# Nanobody variants against the EVE domain-containing protein from *Devosia*

Target, EVE domain-containing protein: MATPTCWIGVAAAAHVRVGRQQGFVMFAHGKHSAVKRLQPGDAFAYYSPTETLGGKDAVRRFTAIGTIAEGAPEPSAMMGTTEAWMRRAHYLDAQEADIYLLLPQLDFVSDPGHWGMYFRKSLFSVSAADFSRIAAAMGVGQHFNFGD

Starting nanobody, numbered sequentially like the target: QVQLQESGGGLVQAGGSLRLSCAASGRTSSLETMGWFRQAPGKEREFVATIILDDGFTYYTDSVKGRFTISRDNAKNTVYLQMNSLKPDDTAVYYCAADEDDMYYFTESDQWLYWGQGTQVTVSS

Backbone model:
């Protein structure tokens, strides 16, 4: 069985909350090519630098975590300006995790003094090992069992 | 590496129009996103508009919606900002920006990798 891809999506916490409440993920502001990269069974975690886009209310936490559900990408009118795309997702009941407590453990953050650079992309993959560390910090490590 | 060159700025009366251009050169095949920022004297550089080059997704700051249109000509590696119904408050140096990624936080100037030198737009009352 192929190992699922583990994704980090960057989004404002307010946007993550909408997706969690309605059972979907949207990455890169609904760009179709972003959601096409996802496959059912893939794992995802959202990292939120701020509460709102363009706001200064810092969050700096992993704010949601789950898996991509069965089904194809679906159009959504959530953005209100252009066609946006989403995928259905299964969100876990998890606690948020402060990035500063995770930085020493994350292999993809090879320079912790400049860690913000690793979160510029709106959607990127990480190792199963790093994803497991995030999941453990969010209190749901037992839900993710990736073969080594 | 990528270089950006803005053009089309100038002096215009309120209610008038200008079209800004930003030509990209160098390793332009790596670019995913281009956009415009502006900076008025004594103020922070602020986001104006962005476009995703492969699919044409656009986003505008609220104060320019309905008046400004960002567009692209991928064959010329150029983006445009059509500015209509200009107001004195639009007076600023306009900077072109570009990046190799589609960033969620495109409204934040520190997220952008490449920058032009800027072009002055002055709107007289």
């Amino acid at each position: 069985m192929a190992t699922p891809t583990c994704w980090i999506g960057v989004a404002a916490a307010a946007h993550v909350r909408v997706g969690r409440q309605q059972g979907f993920v949207m990455f890169a502001h609904g760009k179709h090519s972003a959601v096409k990269r996802l496959q059912p069974g893939d794992a995802f975690a959202y990292y939120s630098p701020t509460e709102t886009l363009g706001g200064k209310d810092a969050v700096r936490r992993f704010t949601a975590i789950g898996t991509i559900a069965e089904g194809a990408p679906e159009p959504s009118a959530m953005m209100g300006t252009t066609e946006a795309w989403m995928r259905r997702a299964h969100y876990l009941d998890a606690q948020e995790a402060d990035i500063y407590l995770l930085l020493p453990q994350l292999d993809f953050v090879s320079d912790p003094g400049h860690w913000g650079m690793y979160f510029r992309k709106s959607l990127f993959s990480v190792s199963a090992a790093d994803f497991s560390r995030i999941a453990a910090a969010m209190g749901v490590g037992q839900h993710f069992n990736f073969g080594d | 590496q990528v270089q950006l060159q803005e053009s089309g700025g100038g002096l215009v009366q309120a209610g008038g129009s200008l079209r800004l251009s930003c030509a990209a050169s160098g390793r332009t095949s790596s670019l995913e996103t281009m956009g415009w920022f502006r900076q008025a004297p004594g103020k922070e550089r602020e986001f104006v508009a962005t476009i995703i080059l492969d699919d044409g997704f656009t986003y505008y700051t609220d104060s320019v919606k309905g008046r400004f249109t960002i567009s692209r000509d991928n064959a010329k590696n150029t983006v445009y900002l059509q500015m209509n119904s200009l107001k004195p408050d639009d007076t600023a140096v306009y900077y072109c920006a570009a990046d190799e990624d589609d960033m969620y936080y495109f409204t934040e100037s520190d997220q952008w990798l490449y920058w032009g030198q800027g072009t002055q737009v002055t709107v007289s009352s």

Every structure and every binding effect on this page was computed; none was measured in a laboratory.

## Y105F

Tyr105 sits in CDR3 of the binder. In the starting design its ring lay against target Val10, Pro49, Thr50 and Leu53, and its side chain hydrogen-bonded to both the backbone and the side chain of Thr50. The swap to Phe keeps the ring and removes the hydroxyl.

Under Y105F, predicted affinity for the target went up by a clear margin, so the swap was carried forward. Phe105 kept only Pro49 as a close neighbor. Nearby, binder Tyr104 picked up a hydrogen bond to Thr50 and contact with Pro49, while binder Tyr59 settled against Leu53. Binder Asp102 lost its salt bridge with Lys31. A likely reason for the gain is that a ring without a hydroxyl is easier to bury beside proline, with Tyr104 now serving Thr50.

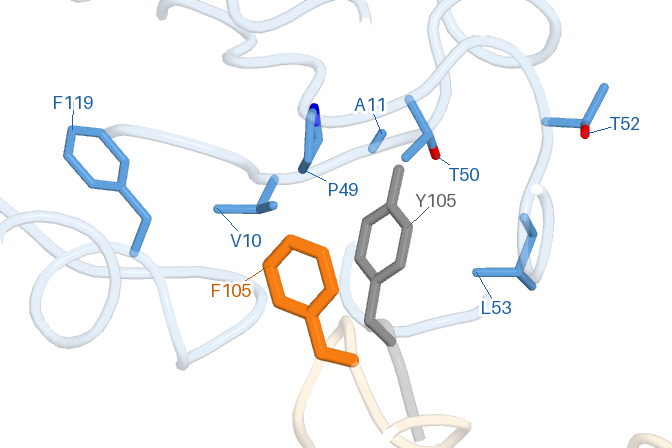
Close-up of Y105F, with the old side chain in gray, the new one in orange and target residues including Val10, Pro49, Thr50 and Leu53 in blue. Here and below, any dashes link polar atoms that lie close in one sampled model; the discussion ignores those that don't recur across predictions.

## D54N

Asp54, in CDR2, formed a salt bridge with target Lys31 in the running best. Asn is almost the same size but carries no charge.

The model said D54N greatly weakened the interface with the target, and the running best stayed as it was. Asn54 had no position the model could settle on. Since size hardly changed, the lost negative charge opposite a lysine is the probable cause.

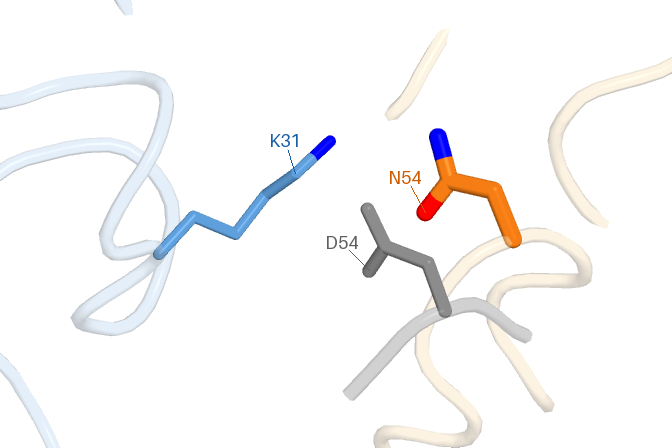
Close-up of D54N beside target Lys31.

## D99T

Asp99, in CDR3, made a salt bridge with target Arg120. Thr is still polar, but it is neutral.

The D99T variant was predicted to leave this binder plainly less able to bind the target, and it was not kept. The placement of Thr99 was uncertain, so no replacement contact can be named. A neutral side chain cannot pair with arginine's charge, which probably explains the drop.

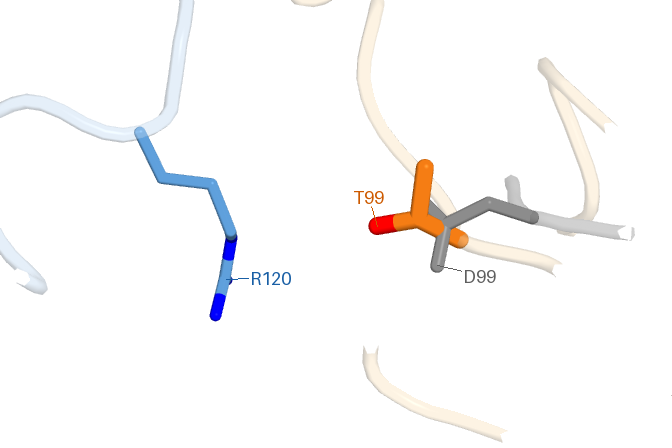
Close-up of D99T beside target Arg120.

## Y104W

Tyr104 sits in CDR3, next to the earlier Y105F swap. In the running best its ring touched target Val10, Ala11, Ala12, Pro49 and Leu53, its side chain hydrogen-bonded to Thr50, and its backbone hydrogen-bonded with the backbone of Arg120. Trp is also aromatic, but bulkier and without the hydroxyl.

Y104W was predicted to weaken binding severely, and the running best was unchanged. The model gave no dependable placement for Trp104. Its extra bulk, the missing hydroxyl or both may be to blame; this variant cannot separate them.

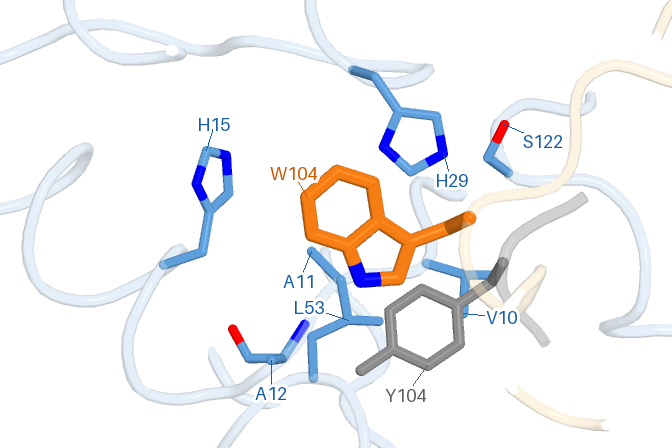
Close-up of Y104W, with target residues including Val10, Ala11, Ala12 and Leu53.

## Y104E

This variant returned to Tyr104 and the same set of contacts: the small nonpolar patch, Thr50 and the backbone of Arg120. Glu replaces the ring with a shorter, negatively charged chain.

Under Y104E, predicted affinity for the target went down sharply, and the swap was dropped. Glu104 could not be placed with confidence either. A charged group is poorly suited to a surface of valine, alanine, proline and leucine, so the loss of the ring there probably hurt.

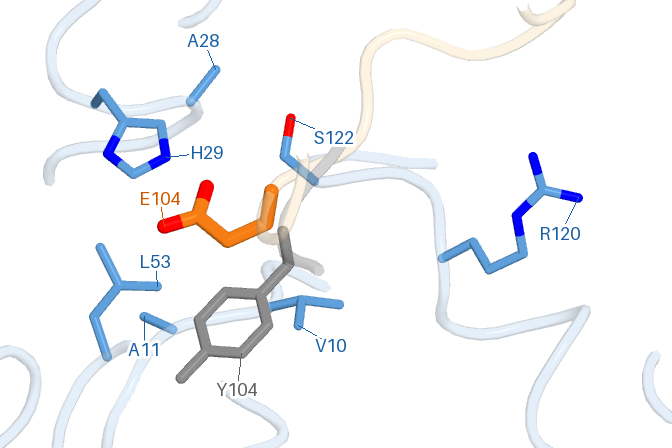
Close-up of Y104E, with target residues including Val10, Ala11, Leu53 and Arg120.

## F106N

Phe106, another CDR3 residue, rested against target His29 and Leu53. Asn is smaller and polar, and has no ring.

The model said F106N left the interface with the target about as strong as before, so the running best stood. Asn106 made only slight contact with Arg120. Elsewhere, binder Ile52 moved against His29 and Asp102 regained a salt bridge with Lys31, but Asp102 lost its backbone hydrogen bond with Ser122 and Tyr104 lost contact with Val10 and Ala11. These gains and losses may roughly cancel, which would make the Phe106 ring dispensable here.

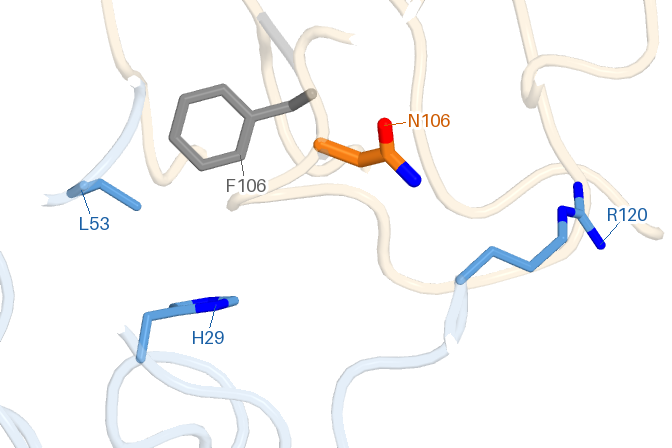
Close-up of F106N, with target His29, Leu53 and Arg120.

## Y59R

Tyr59, in CDR2, lay against target Leu53 and used its side chain to hydrogen-bond to that residue's backbone. Arg brings a long, positively charged chain in place of the ring.

The Y59R variant was predicted to leave this binder far less able to bind the target, and it was not kept. No reliable position emerged for Arg59. A charged chain is probably a poor substitute for an aromatic ring beside leucine.

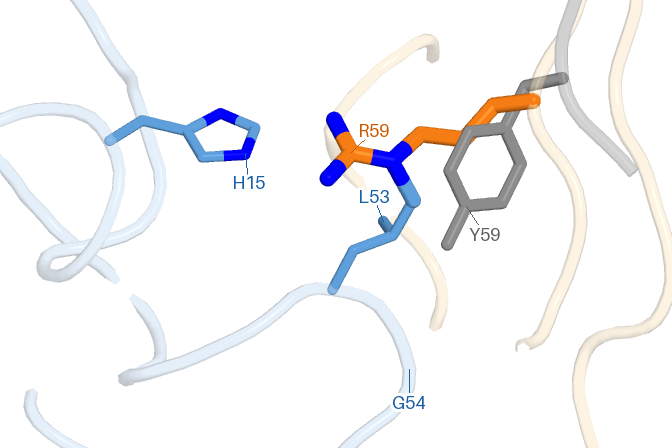
Close-up of Y59R, with target His15, Leu53 and Gly54.

## E32W

Glu32, in CDR1, held target Lys31 through a salt bridge. Trp is large, aromatic and uncharged.

E32W was predicted to weaken binding severely, and the running best stayed in place. Trp32 had no trustworthy placement. The swap removed a negative charge facing a lysine and added considerable bulk; either could account for the result.

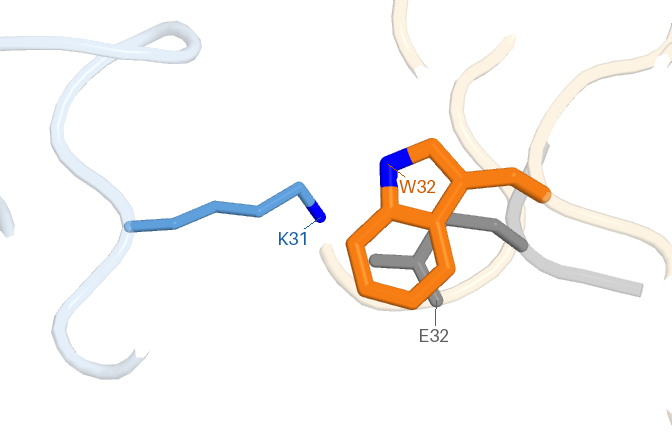
Close-up of E32W beside target Lys31.

## D99L

This variant revisited Asp99 and its salt bridge with target Arg120. Leu is neutral like the Thr tried earlier, but nonpolar as well.

Under D99L, predicted affinity for the target went down steeply, a larger fall than with D99T, and the swap was dropped. Leu99 was again left without a clear position. Both replacements lack the charge that pairs with arginine, and leucine's nonpolar character may have made matters worse.

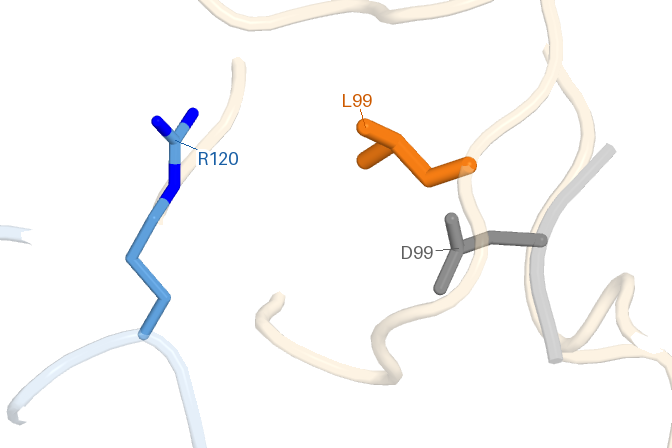
Close-up of D99L beside target Arg120.

## Q111E

Gln111 lies late in CDR3, where its backbone hydrogen-bonded to target Arg120. Glu is similar in size and adds a negative charge.

The model said Q111E left the interface with the target essentially as strong as before, and the running best was kept. Glu111 retained the backbone hydrogen bond and gained a salt bridge with Arg120, while binder Asp102 lost its backbone hydrogen bond with Ser122. Arg120 already had Asp99 as a charged partner, so another acid may have added little.

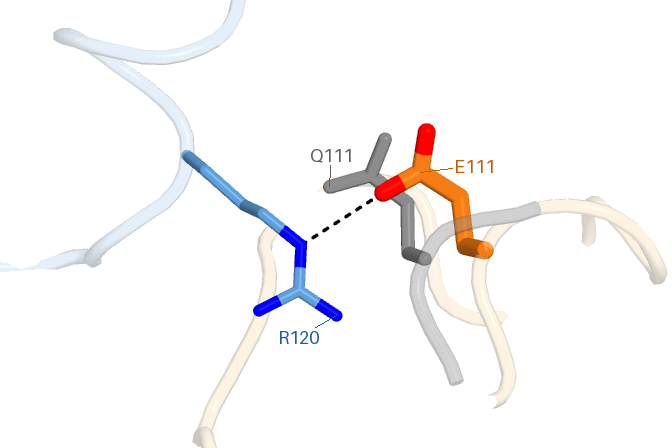
Close-up of Q111E beside target Arg120.

## I52D

Ile52, in CDR2, made only marginal contact with target Lys31 in the running best. Asp is smaller and negatively charged.

The I52D variant was predicted to leave this binder far better able to bind the target, and it became the running best. Asp52 formed a salt bridge with Lys31 and also sat against His29. Its neighbor Asp55 gained a hydrogen bond to His29. Replacing a nonpolar side chain with an acid next to a lysine is the likely source of the gain.

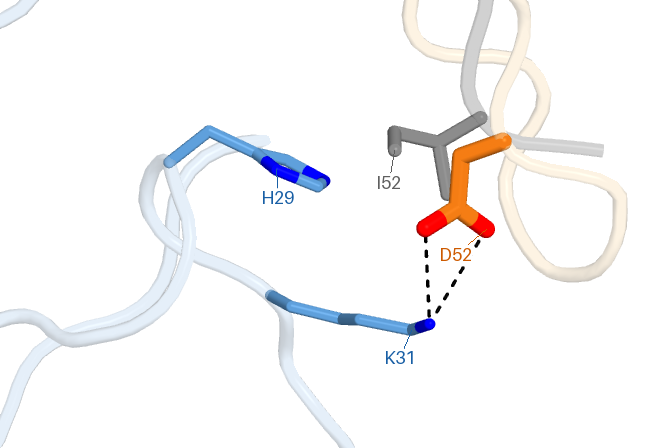
Close-up of I52D, with target His29 and Lys31.

## D101N

Asp101, in CDR3, made a salt bridge with target Arg120 in the new running best and rested against Lys121. Asn keeps the size but loses the charge.

D101N was predicted to have almost no effect on binding, so it was not carried forward. Asn101 kept its contact with Lys121 but not the salt bridge. Binder Phe105 gained contact with Ala11, Ala12 and Leu53, while Asp102, Met103 and Phe106 each lost a contact. Asp99 still paired with Arg120, which may be why the charge at 101 mattered little.

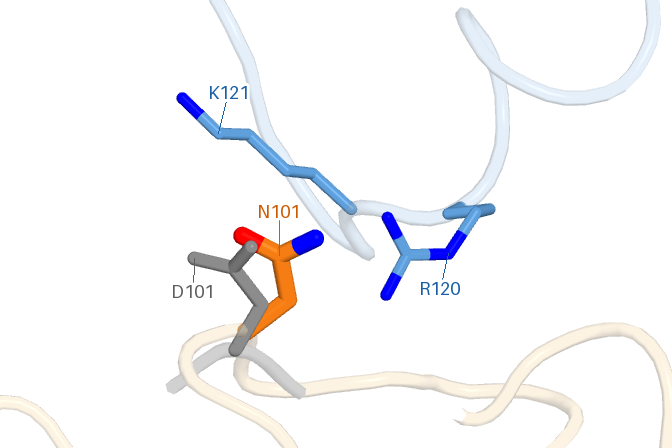
Close-up of D101N, with target Arg120 and Lys121.

## M103F

Met103, in CDR3, lay against target Arg120. Phe swaps a flexible nonpolar chain for a flat aromatic ring.

Under M103F, predicted affinity for the target went up clearly, and the swap joined Y105F and I52D in the running best. Phe103 touched the same residue, Arg120. Binder Tyr59 gained a side-chain hydrogen bond to the backbone of Leu53, and Asp54 lost contact with Lys31. The contact list explains little of the gain; an aromatic ring can interact favorably with a positively charged arginine, which may have helped.

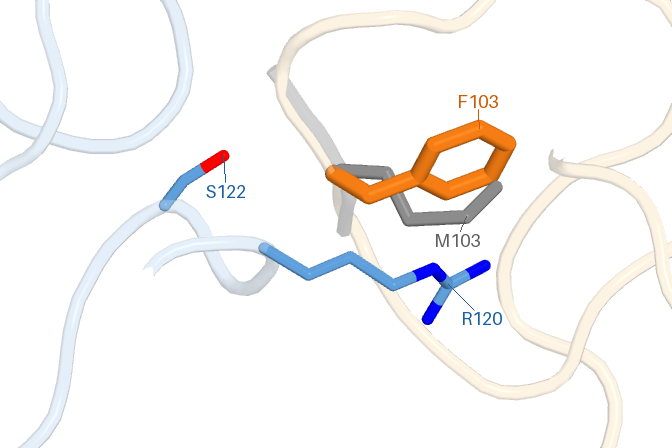
Close-up of M103F, with target Arg120 and Ser122.

## Y59G

Tyr59 was tested again, now in the updated running best, where it still lay against target Leu53 and hydrogen-bonded to its backbone. Gly removes the side chain altogether.

The model said Y59G plainly weakened the interface with the target, and the running best did not change. Gly59 kept no lasting contact with the target. With no side chain, it could supply neither the ring nor the hydrogen bond, which fits the loss.

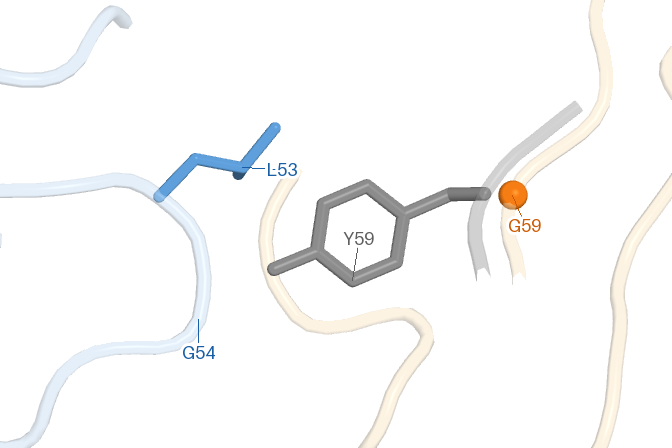
Close-up of Y59G, with target Leu53 and Gly54.

## D55N

Asp55, in CDR2, hydrogen-bonded to target His29 through its side chain and rested against Lys31. Asn is nearly the same size, but neutral.

The D55N variant was predicted to leave this binder about as able to bind the target as before, and it was not adopted. Asn55 stayed against Lys31 and hydrogen-bonded to the backbone of His29 instead. Asp52 lost contact with His29, and Asp54 lost a hydrogen bond to Ser33. Asn can still hydrogen-bond, which may be why losing the charge cost little here.

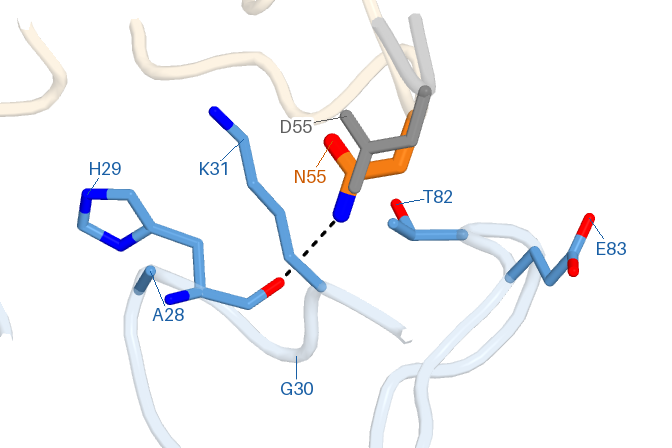
Close-up of D55N, with target residues including His29 and Lys31.

## Final design

The overall best was the running best after M103F, carrying Y105F + I52D + M103F. It was predicted to bind far better than the starting design.

Final nanobody: QVQLQESGGGLVQAGGSLRLSCAASGRTSSLETMGWFRQAPGKEREFVATIDLDDGFTYYTDSVKGRFTISRDNAKNTVYLQMNSLKPDDTAVYYCAADEDDFYFFTESDQWLYWGQGTQVTVSS

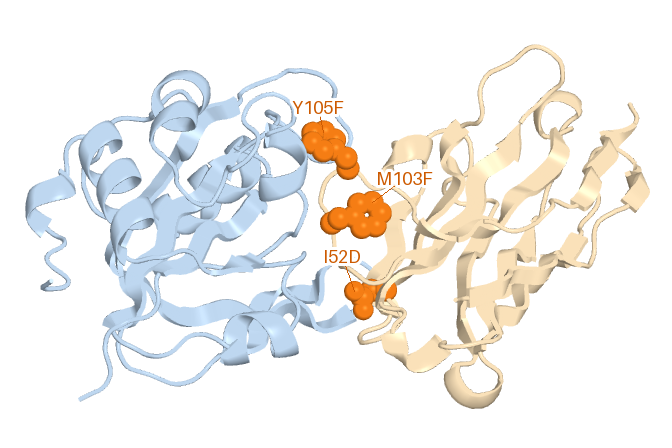
The whole final complex, with the target in pale blue, the binder in pale orange and the side chains that differ from the start as orange spheres.

## What this target wants from a binder

The predictions favor acids facing target Lys31. Glu32 and Asp52 both pair with it in the final model, and gaining Asp52 brought a large predicted improvement. Replacing Glu32 with Trp was costly, as was neutralizing Asp54, though that swap was tested before Asp52 was present. Asp55 tolerated Asn, so not every acid in this area needs its charge.

At target Arg120, the predictions favor keeping Asp99: both neutral replacements hurt, the nonpolar one more. Extra charge nearby looks optional, since adding an acid at 111 or removing one at 101 changed little. Phe is favored over Met at 103, for reasons the contacts leave unclear.

Around target Val10, Ala11, Ala12, Pro49 and Leu53, the predictions favor Tyr at 104, where neither a bulkier ring nor an acid was tolerated, and Phe at 105. Tyr59 also appears important beside Leu53, as both Arg and Gly did worse. Phe106 looks replaceable, although its swap was tried only before I52D and M103F were in place. What to avoid, on these predictions, is losing the charge at 99 or putting a charged side chain at 59 or 104.